# A minibinder against a transglutaminase-like protein from Gordonia hirsuta

The starting design was a 71-residue minibinder that lay against its target, a transglutaminase-like domain-containing protein from Gordonia hirsuta, through its second helix, third helix and C-terminal tail.

Target sequence: MLEPMPNSESPYTESAALLTSPPRPDSTEPTWFLDSDDPAIVEFAERVIADAGARTDRQKAVALFEAVRDDWRYDPYSITDQSERFRASAVLASEANWCVPKSVLLTAACRAAGIPAGVGFSDVRNHLQSEKLQALMGTDLFVYHGYSVIWLDGAWRKASPAFNRELCERFGTKMLEFDGESDALMHPYDVAGNRHMEYVRGHGSYDDLPFGQMITAIRQAYGPAVTAGVDGVVDQAFHG

Starting binder: MSPLDFFEELLKFIKENSDTRKDLISSLFIAHKLTTSEKRKAKKKGNEEEEKEYEEMREIFRDVLQFLFFL

Modelled complex:
């Protein structure tokens, strides 16, 4: 039920800093979005790590990735402009979400485990098989695709926990696996070996969620209805 | 308006607003949100049959958008 604060009283920092190599201490600390000190986040991370028998940071990150990927169904209609719903604790309490909030949850869980982590963004192009669909759909279908960026073994590793197992099975696409050594981003090819996804342009990796920048980009790409609430979508049917 | 009539109006709306990828995606989001509003009205009235029908429509729109984003 929380409404966003006015800009002068926003509960989150307006700008997000880029990650550094090596990480700054900030990259293991909580933020308003990455509320890694929330008891529910701490408990979630500890439970997942314990259940996996994970001992190293790599093993912990892999276990957390798998849990976030599969325990929250991907639902693009969960996109919203309500900043509170992007807090890691709010995502943890949800039943379904999309790439950005799921990445916020994974990042916060990694930080709760003492692993430096942030959030990165890229535009991804879907390579369609049909000439008619390609002409209609154009390019840059998936604007501001969000993923976690996790510090493991002296390097930042990108890991997108967006697409859960059930979704991938239903649409015949490869699941992303994360081994903590190589980036786990969308595959350029589907299970049949056809071109699938191409990372076109990066928007940086940050130690917090650059919320305003992201929301503006999404509205520009898909129109205002994508982020608007149900009540804000105008149609005579609401008043009949 | 019956749920079927409502669905047919939404399909017409989507068809008329799908000249570009942006228009198609925007119209799918609008249709899903309008359907969510109808589901809420049916629930408030205690009309479980209509509530289930609107939920099925929401699932259809979800699958279509997931197909477009995922594939």
């Amino acid at each position: 039920m929380l409404e966003p604060m006015p800009n002068s009283e926003s509960p989150y920092t307006e700008s997000a800093a880029l990650l550094t190599s090596p990480p700054r201490p900030d990259s293991t600390e909580p933020t308003w979005f990455l509320d890694s000190d929330d008891p529910a986040i701490v408990e979630f991370a500890e439970r997942v790590i314990a259940d996996a028998g994970a001992r190293t940071d790599r093993q912990k990150a892999v276990a957390l990735f798998e849990a976030v990927r599969d325990d929250w169904r991907y639902d693009p209609y969960s996109i919203t402009d309500q900043s509170e719903r992007f807090r890691a604790s709010a995502v943890l309490a949800s039943e379904a979400n999309w790439c950005v909030p799921k990445s916020v949850l994974l990042t916060a869980a990694c930080r709760a485990a003492g692993i430096p982590a942030g959030v990165g963004f890229s535009d991804v192009r879907n390579h369609l098989q049909s000439e008619k669909l390609q002409a209609l759909m154009g390019t840059d279908l998936f604007v501001y695709h969000g993923y976690s960026v996790i510090w493991l073994d002296g390097a930042w590793r990108k890991a997108s926990p967006a697409f859960n197992r059930e979704l991938c099975e239903r649409f015949g696409t490869k699941m992303l696996e994360f081994d903590g050594e190589s980036d786990a981003l969308m595959h350029p090819y589907d299970v049949a070996g056809n071109r699938h996804m191409e990372y076109v342009r990066g928007h940086g990796s940050y130690d917090d969620l650059p919320f305003g920048q992201m929301i503006t980009a999404i509205r520009q790409a898909y129109g205002p209805a994508v982020t608007a609430g149900v009540d804000g979508v105008v149609d005579q049917a609401f008043h009949g | 308006m019956s749920p079927l009539d409502f669905f047919e109006e939404l399909l017409k709306f989507i068809k008329e607003n799908s000249d570009t990828r942006k228009d198609l995606i925007s119209s799918l989001f609008i249709a899903h949100k309008l359907t969510t509003s109808e589901k809420r009205k049916a629930k408030k009235k205690g009309n479980e049959e209509e509530e289930k029908e609107y939920e099925e429509m929401r699932e259809i729109f979800r699958d279509v958008l997931q197909f477009l984003f995922f594939l």

On helix 2, the binder's Phe29 rested on the target's Pro76, Tyr77 and Val226. Helix 3 also met Tyr77 and brought Asp63 and Gln66 to the target's Arg170, while the hydrophobic tail ended beside the target's Phe171.

All structures and binding effects here were computed, not measured, and may be mistaken. Each variant was compared with its parent, the best design up to that point.

## Helix 2 and the surface around Tyr77

The first variant, F29A with R40D, was predicted to bind more weakly. It could not be placed reliably on the target. Alanine would remove the ring that covered the target's Pro76, Tyr77 and Val226, and aspartate might not reach its Val230 as Arg40 had. Either loss could have mattered.

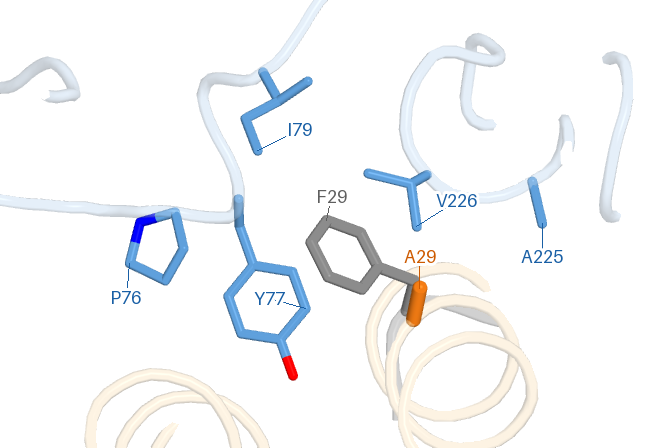
F29A beside target Pro76, Tyr77 and Val226, with the old side chain gray, the new one orange and target residues blue. In every panel, a dashed line is a polar contact in that particular model; a bond that most other predictions lack is treated as absent in the text.

K33P and F61L together were predicted to be tolerated, leaving the parent in place. Pro33 gave up lysine's hydrogen bonds to the target backbone at Ala225, Val226 and Ala228 but still touched Val230 and Val233. Leu61 preserved the contacts with the target's Tyr77. A new hydrogen bond from binder Ser26 to the backbone of target Tyr222 may have offered compensation.

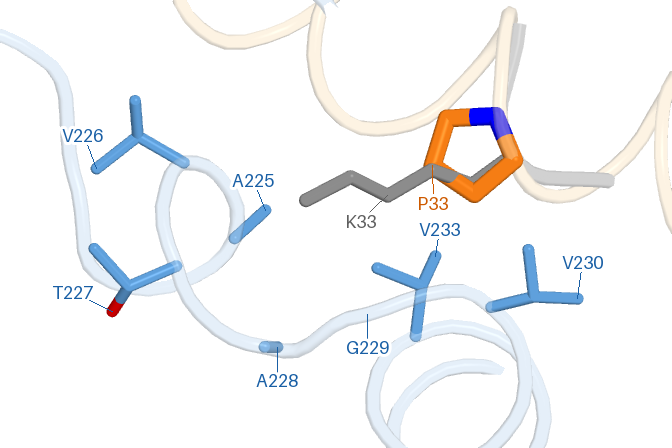
K33P with target Ala225, Val226, Ala228, Val230 and Val233.

## The C-terminal tail and its helical supports

Combining R21N with L71F was predicted to be advantageous, and both mutations were carried forward. Asn21 initially kept contact with the target's Met137 but lost Asp140. Leu71 had lain against the target's Phe171, whereas Phe71 settled among its Pro76, Ile79 and Tyr222, with backbone hydrogen bonds to Tyr74 and Cys99. An aromatic ring anchoring the tail in this hydrophobic pocket is a plausible explanation, although neither mutation was tested alone.

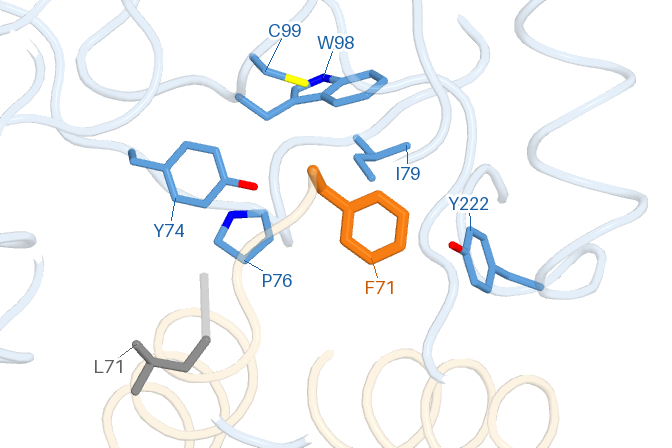
L71F near target Pro76, Ile79, Cys99 and Tyr222, with the old binder overlaid on the new pose.

With L65I and F71Y, the design was predicted to bind more weakly. Ile65 met the target's Pro76 and Tyr77 just as leucine had. Tyr71, however, left the pocket for the target's Gln129, Phe171 and Thr173. Burying a hydroxyl without a partner is costly, which may explain the move.

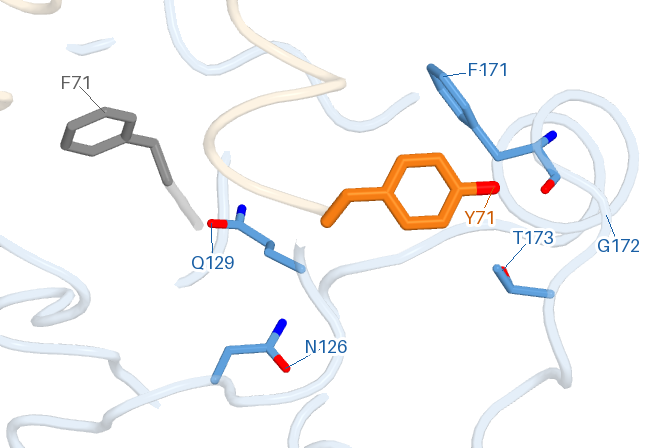
F71Y near target Gln129, Phe171 and Thr173, with the old binder overlaid on the new pose.

The pair F29I and F69L was predicted to be severely damaging. In the parent, Phe29 covered the target's Pro76, Tyr77, Ile79 and Val226, and Phe69 lay against its Phe163 and Thr173. Smaller aliphatic side chains may have filled these sites poorly, but no dependable model of the complex emerged to show it.

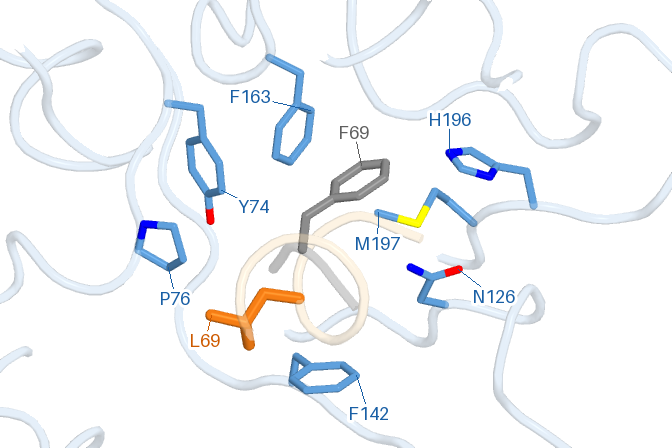
F69L near target Asn126, Phe142 and Phe163, with the variant superimposed on the parent's pose.

Weaker binding was also predicted for I30M with F71Y. Met30 retained isoleucine's contacts with the target's Ala225 and Val233, while Tyr71 again abandoned the pocket and hydrogen-bonded to the target backbone at Gln129 and Phe171. The same displacement alongside different companion mutations pointed to tyrosine as the likely problem.

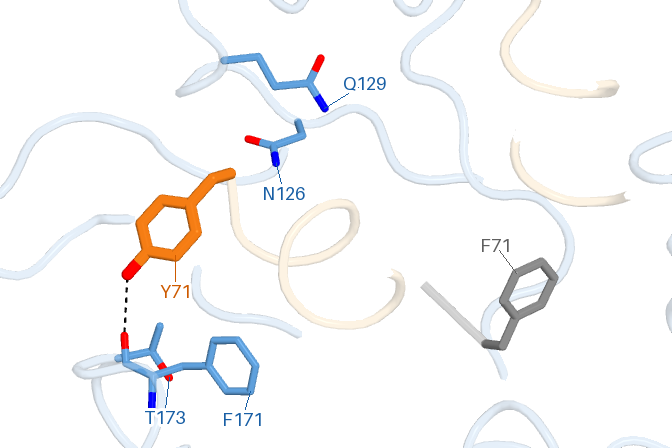
F71Y beside target Asn126, Gln129 and Phe171, with the old binder overlaid on the new pose.

The variant carrying K22M and K33Y was predicted to bind far more weakly, and its placement was uncertain. Lys22 had rested on the target's Ala221 and Tyr222, and Lys33 had donated hydrogen bonds to the target backbone. Because those bonds had been dispensable in the Pro33 variant, tyrosine's bulk or the change at position 22 seemed a likelier cause than their loss alone.

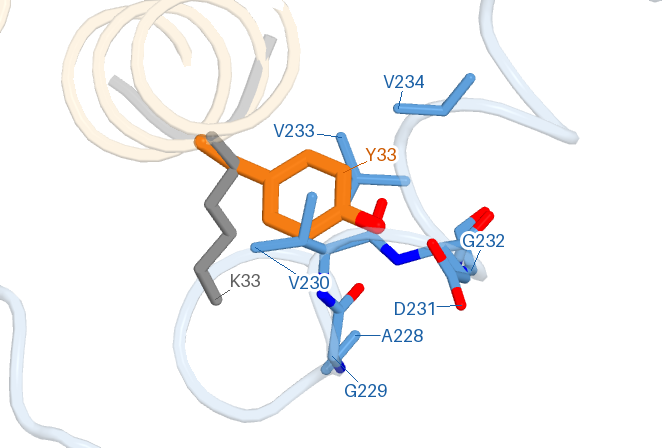
K33Y near target Ala228, Val230 and Val233, with the variant superimposed on the parent's pose.

L68V with F69N was predicted to be neutral and was not kept. Position 68 exchanged the target's Leu133 for Met137. Asn69 lost the ring's contacts with the target's Phe163 and Thr173, and its backbone bonded to Asn126 as that of Leu68 had. An aromatic residue thus appeared optional at 69, which cast suspicion on F29I in the earlier pairing with F69L.

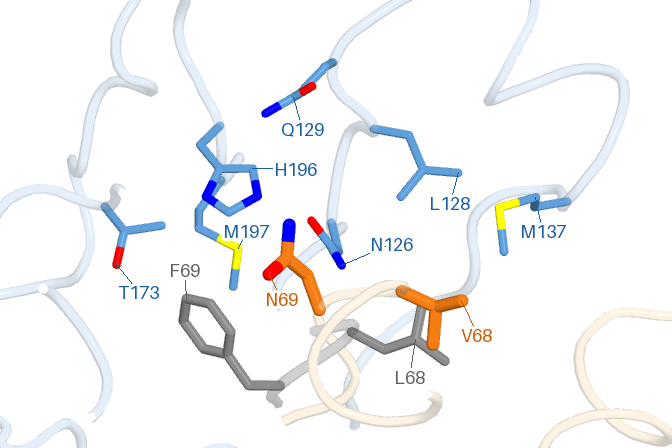
L68V and F69N with target Asn126, Met137 and Thr173.

## Helix 3 between Tyr77 and Phe171

A large loss of binding was predicted for L28A with Q66R. Position 28 only grazed the target's Tyr77 before and after. Gln66 had hydrogen-bonded to the target's Arg170, whereas Arg66 lost that bond and placed a positive charge near both Arg170 and Arg73. Repulsion was a likely contributor, though alanine at 28 might also have loosened the binder's own fold.

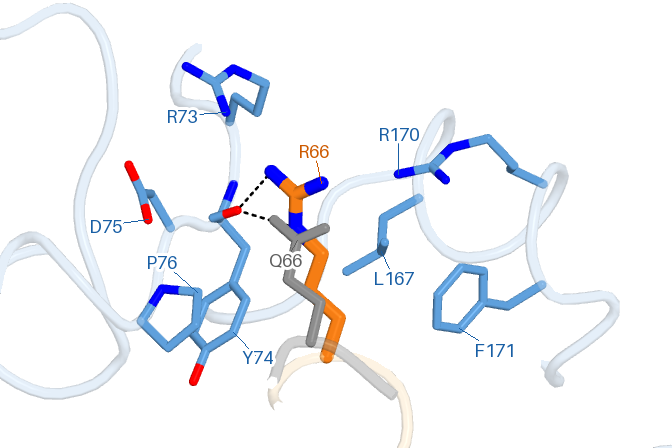
Q66R among target Arg73, Tyr74, Arg170 and Phe171.

Introducing F67W and F70W was predicted to be tolerated, without displacing the parent. Trp67 kept the target's Phe171 and added Leu133, while Trp70 moved from the target's Asn126 and Phe142 to Phe163, Thr173, Arg195 and Met197. Meanwhile the binder's Gln66 lost its hydrogen bonds, perhaps cancelling any benefit from the larger rings.

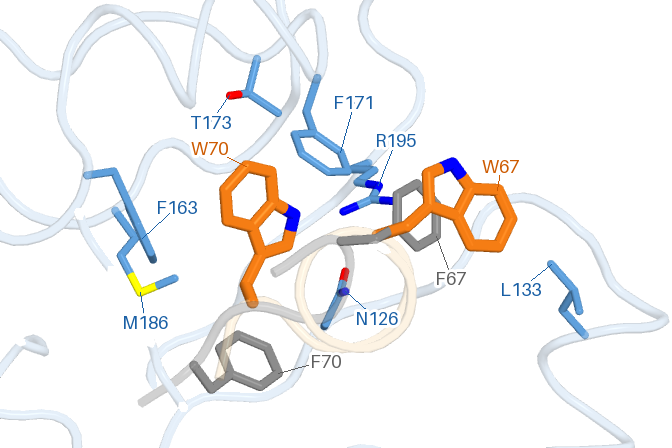
F67W and F70W with target Leu133, Phe163, Phe171 and Arg195.

L28F and L65A gave a design that was predicted to bind more tightly, and it became the parent. Phe28 still only brushed the target's Tyr77, and Ala65 retained Pro76 and Tyr77, so their own contacts did not explain the gain. The binder's Phe69 acquired a backbone hydrogen bond to the target's Tyr74. Enlarging one side chain while shrinking another may have subtly reseated the helices and tail.

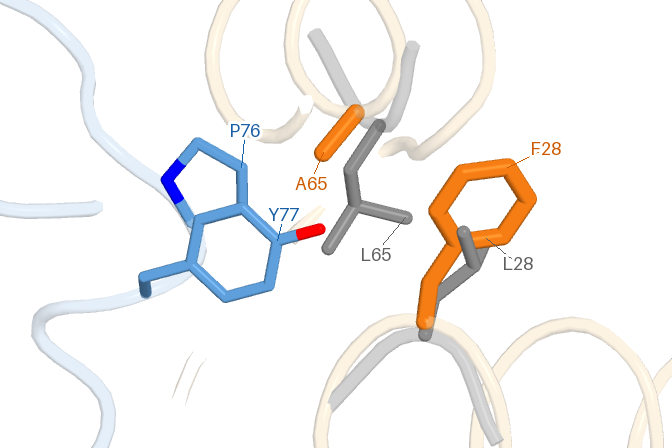
L28F and L65A beside target Pro76 and Tyr77.

## The flanks near Phe142 and Tyr77

N21H with F29W was predicted to be highly damaging, and no trustworthy binding arrangement was found. In this parent, Asn21 hydrogen-bonded to the backbone of the target's Leu141, and Phe29 occupied its usual hydrophobic site. Tryptophan may have been too large there. Smaller and larger replacements had now both accompanied predicted losses, suggesting a close fit for phenylalanine, though each came with a second mutation.

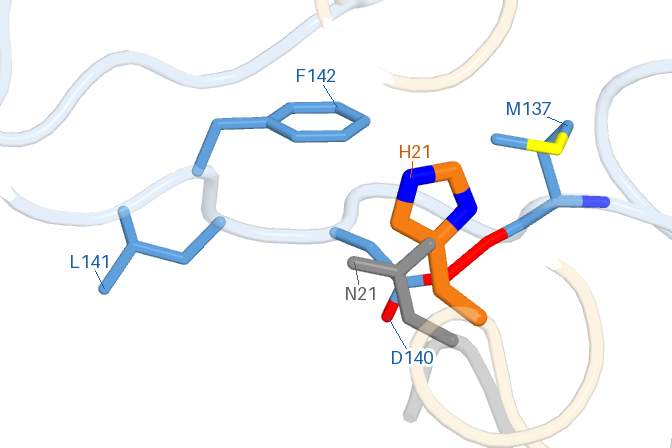
N21H near target Met137, Asp140 and Leu141, with the variant superimposed on the parent's pose.

Pairing R62G with F70Y was predicted to weaken binding. Arg62 had lain along the target's Asp75 and Tyr77, but glycine, which also tends to destabilize helices, scarcely reached Tyr77. Tyr70 kept much of phenylalanine's packing and added hydrogen bonds to the target's Asn126 and His196. Those bonds apparently did not outweigh the variant's costs.

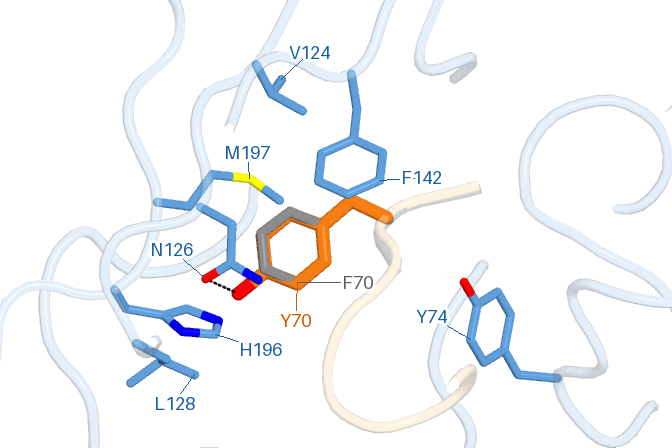
F70Y among target Val124, Asn126, Phe142 and His196.

For R40E with F70P, predicted binding was essentially unchanged, and the parent stayed. Glu40 lost arginine's contact with the target's Val230. Pro70 retained the target's Asn126, Phe142 and Met197 while releasing Val124 and Arg195, suggesting that this tail position did not need a large ring.

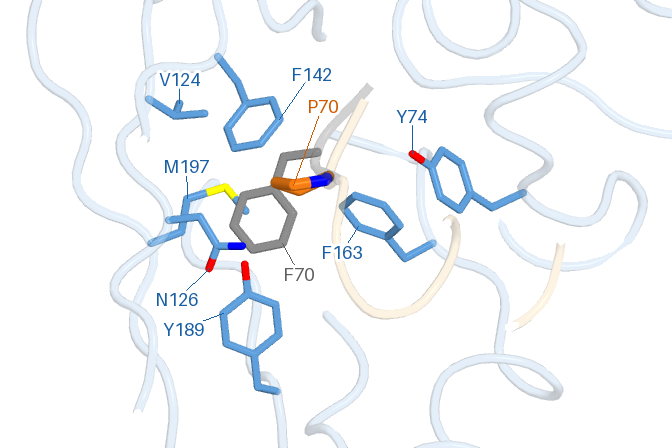
F70P with target Val124, Asn126, Phe142 and Met197.

H32F combined with F70P was predicted to be advantageous, and both entered the parent. Pro70 made the same contacts as in the preceding variant, and Phe32 replaced histidine against the target's Tyr77. Elsewhere, binder Arg62 formed a salt bridge with target Asp75, and binder Leu24 reached target Leu136. A less polar ring at 32 may have suited Tyr77 better, although R40E could previously have masked a benefit from proline.

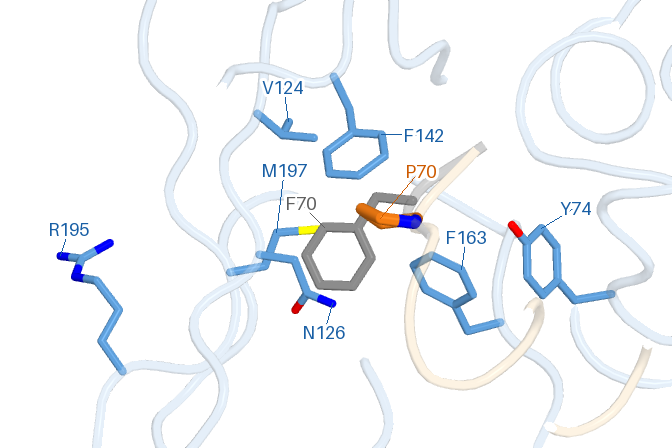
F70P beside target Asn126, Phe142, Arg195 and Met197.

The mutations D19K and R62Y were predicted to be damaging together. Position 19 had no persistent target contact in either form. Tyr62 hydrogen-bonded to the target's Arg73 and Tyr74 but sacrificed the salt bridge to Asp75, and the binder's Phe61 stopped packing against the target's Tyr77. These losses may have outweighed relief of the repulsion from Arg73, though the charge reversal at 19 could also have contributed.

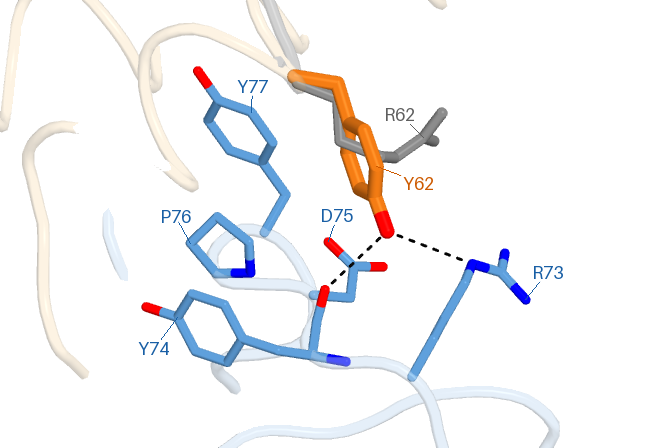
R62Y with target Arg73, Tyr74, Asp75 and Tyr77.

A variant with N21Q and L68I was predicted to bind more weakly. Gln21 traded contact with the target's Asp140 for Phe142 and a hydrogen bond to the Thr139 backbone. Ile68 lost leucine's packing against the target's Met137 and its backbone bond to Asn126, and the binder's Gln66 and Phe69 also lost hydrogen bonds. Branching close to the backbone may have disturbed the helix end, but the similarly branched valine had been tolerated in another background, so the cause remained uncertain.

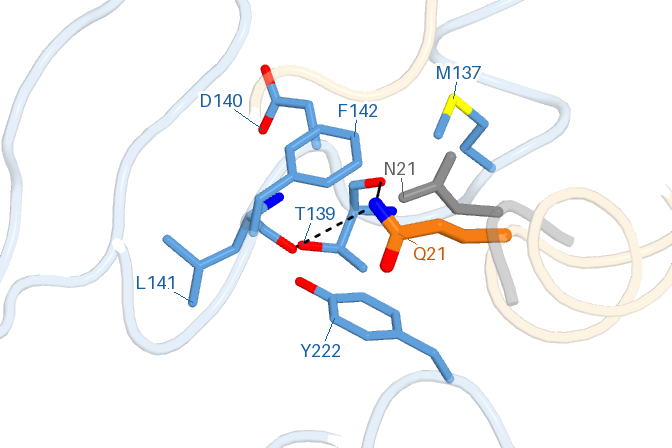
N21Q near target Thr139, Asp140 and Phe142.

## The interface as a whole

The best design was the variant that added H32F and F70P to the retained R21N, L71F, L28F and L65A. It was predicted to bind far more tightly than the starting design, with a confidently modelled interface.

Final binder: MSPLDFFEELLKFIKENSDTNKDLISSFFIAFKLTTSEKRKAKKKGNEEEEKEYEEMREIFRDVAQFLFPF

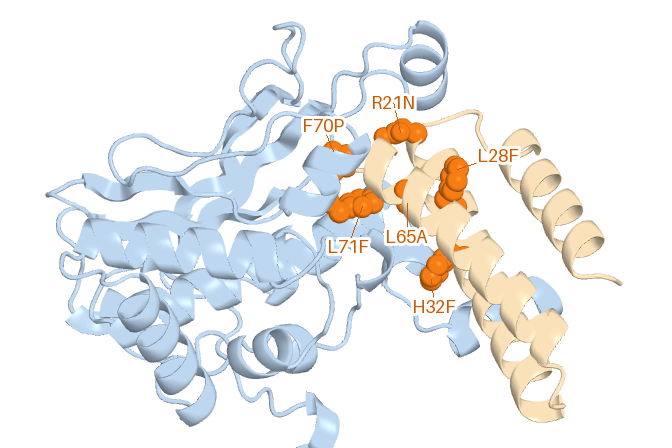
The final complex, with the target pale blue, the binder pale orange and side chains that differ from the start as orange spheres.

The predictions favored aromatic coverage of the target's hydrophobic surface around Pro76, Tyr77, Ile79 and Tyr222. Phenylalanine at binder positions 29 and 71 appeared central, with Phe32 adding a ring against Tyr77. Nearby, alanine sufficed at 65 when paired with Phe28, and position 61 accepted leucine as well as phenylalanine. Since mutations always came in pairs, these assignments remain inferences.

Around that core, the favored designs matched the target's polar groups: neutral Gln66 bonded to the target's Tyr74 and Arg170, Asp63 paired with Arg170, and Arg62 paired with Asp75. Asn21, Lys22, Lys33 and Leu68 were retained on the binder, while positions 40, 67, 69 and 70 allowed more variety, including proline at 70. The models argued against resizing Phe29, adding a hydroxyl at 71, placing a positive charge at 66 or removing Arg62, and more tentatively against a bulky ring at 33.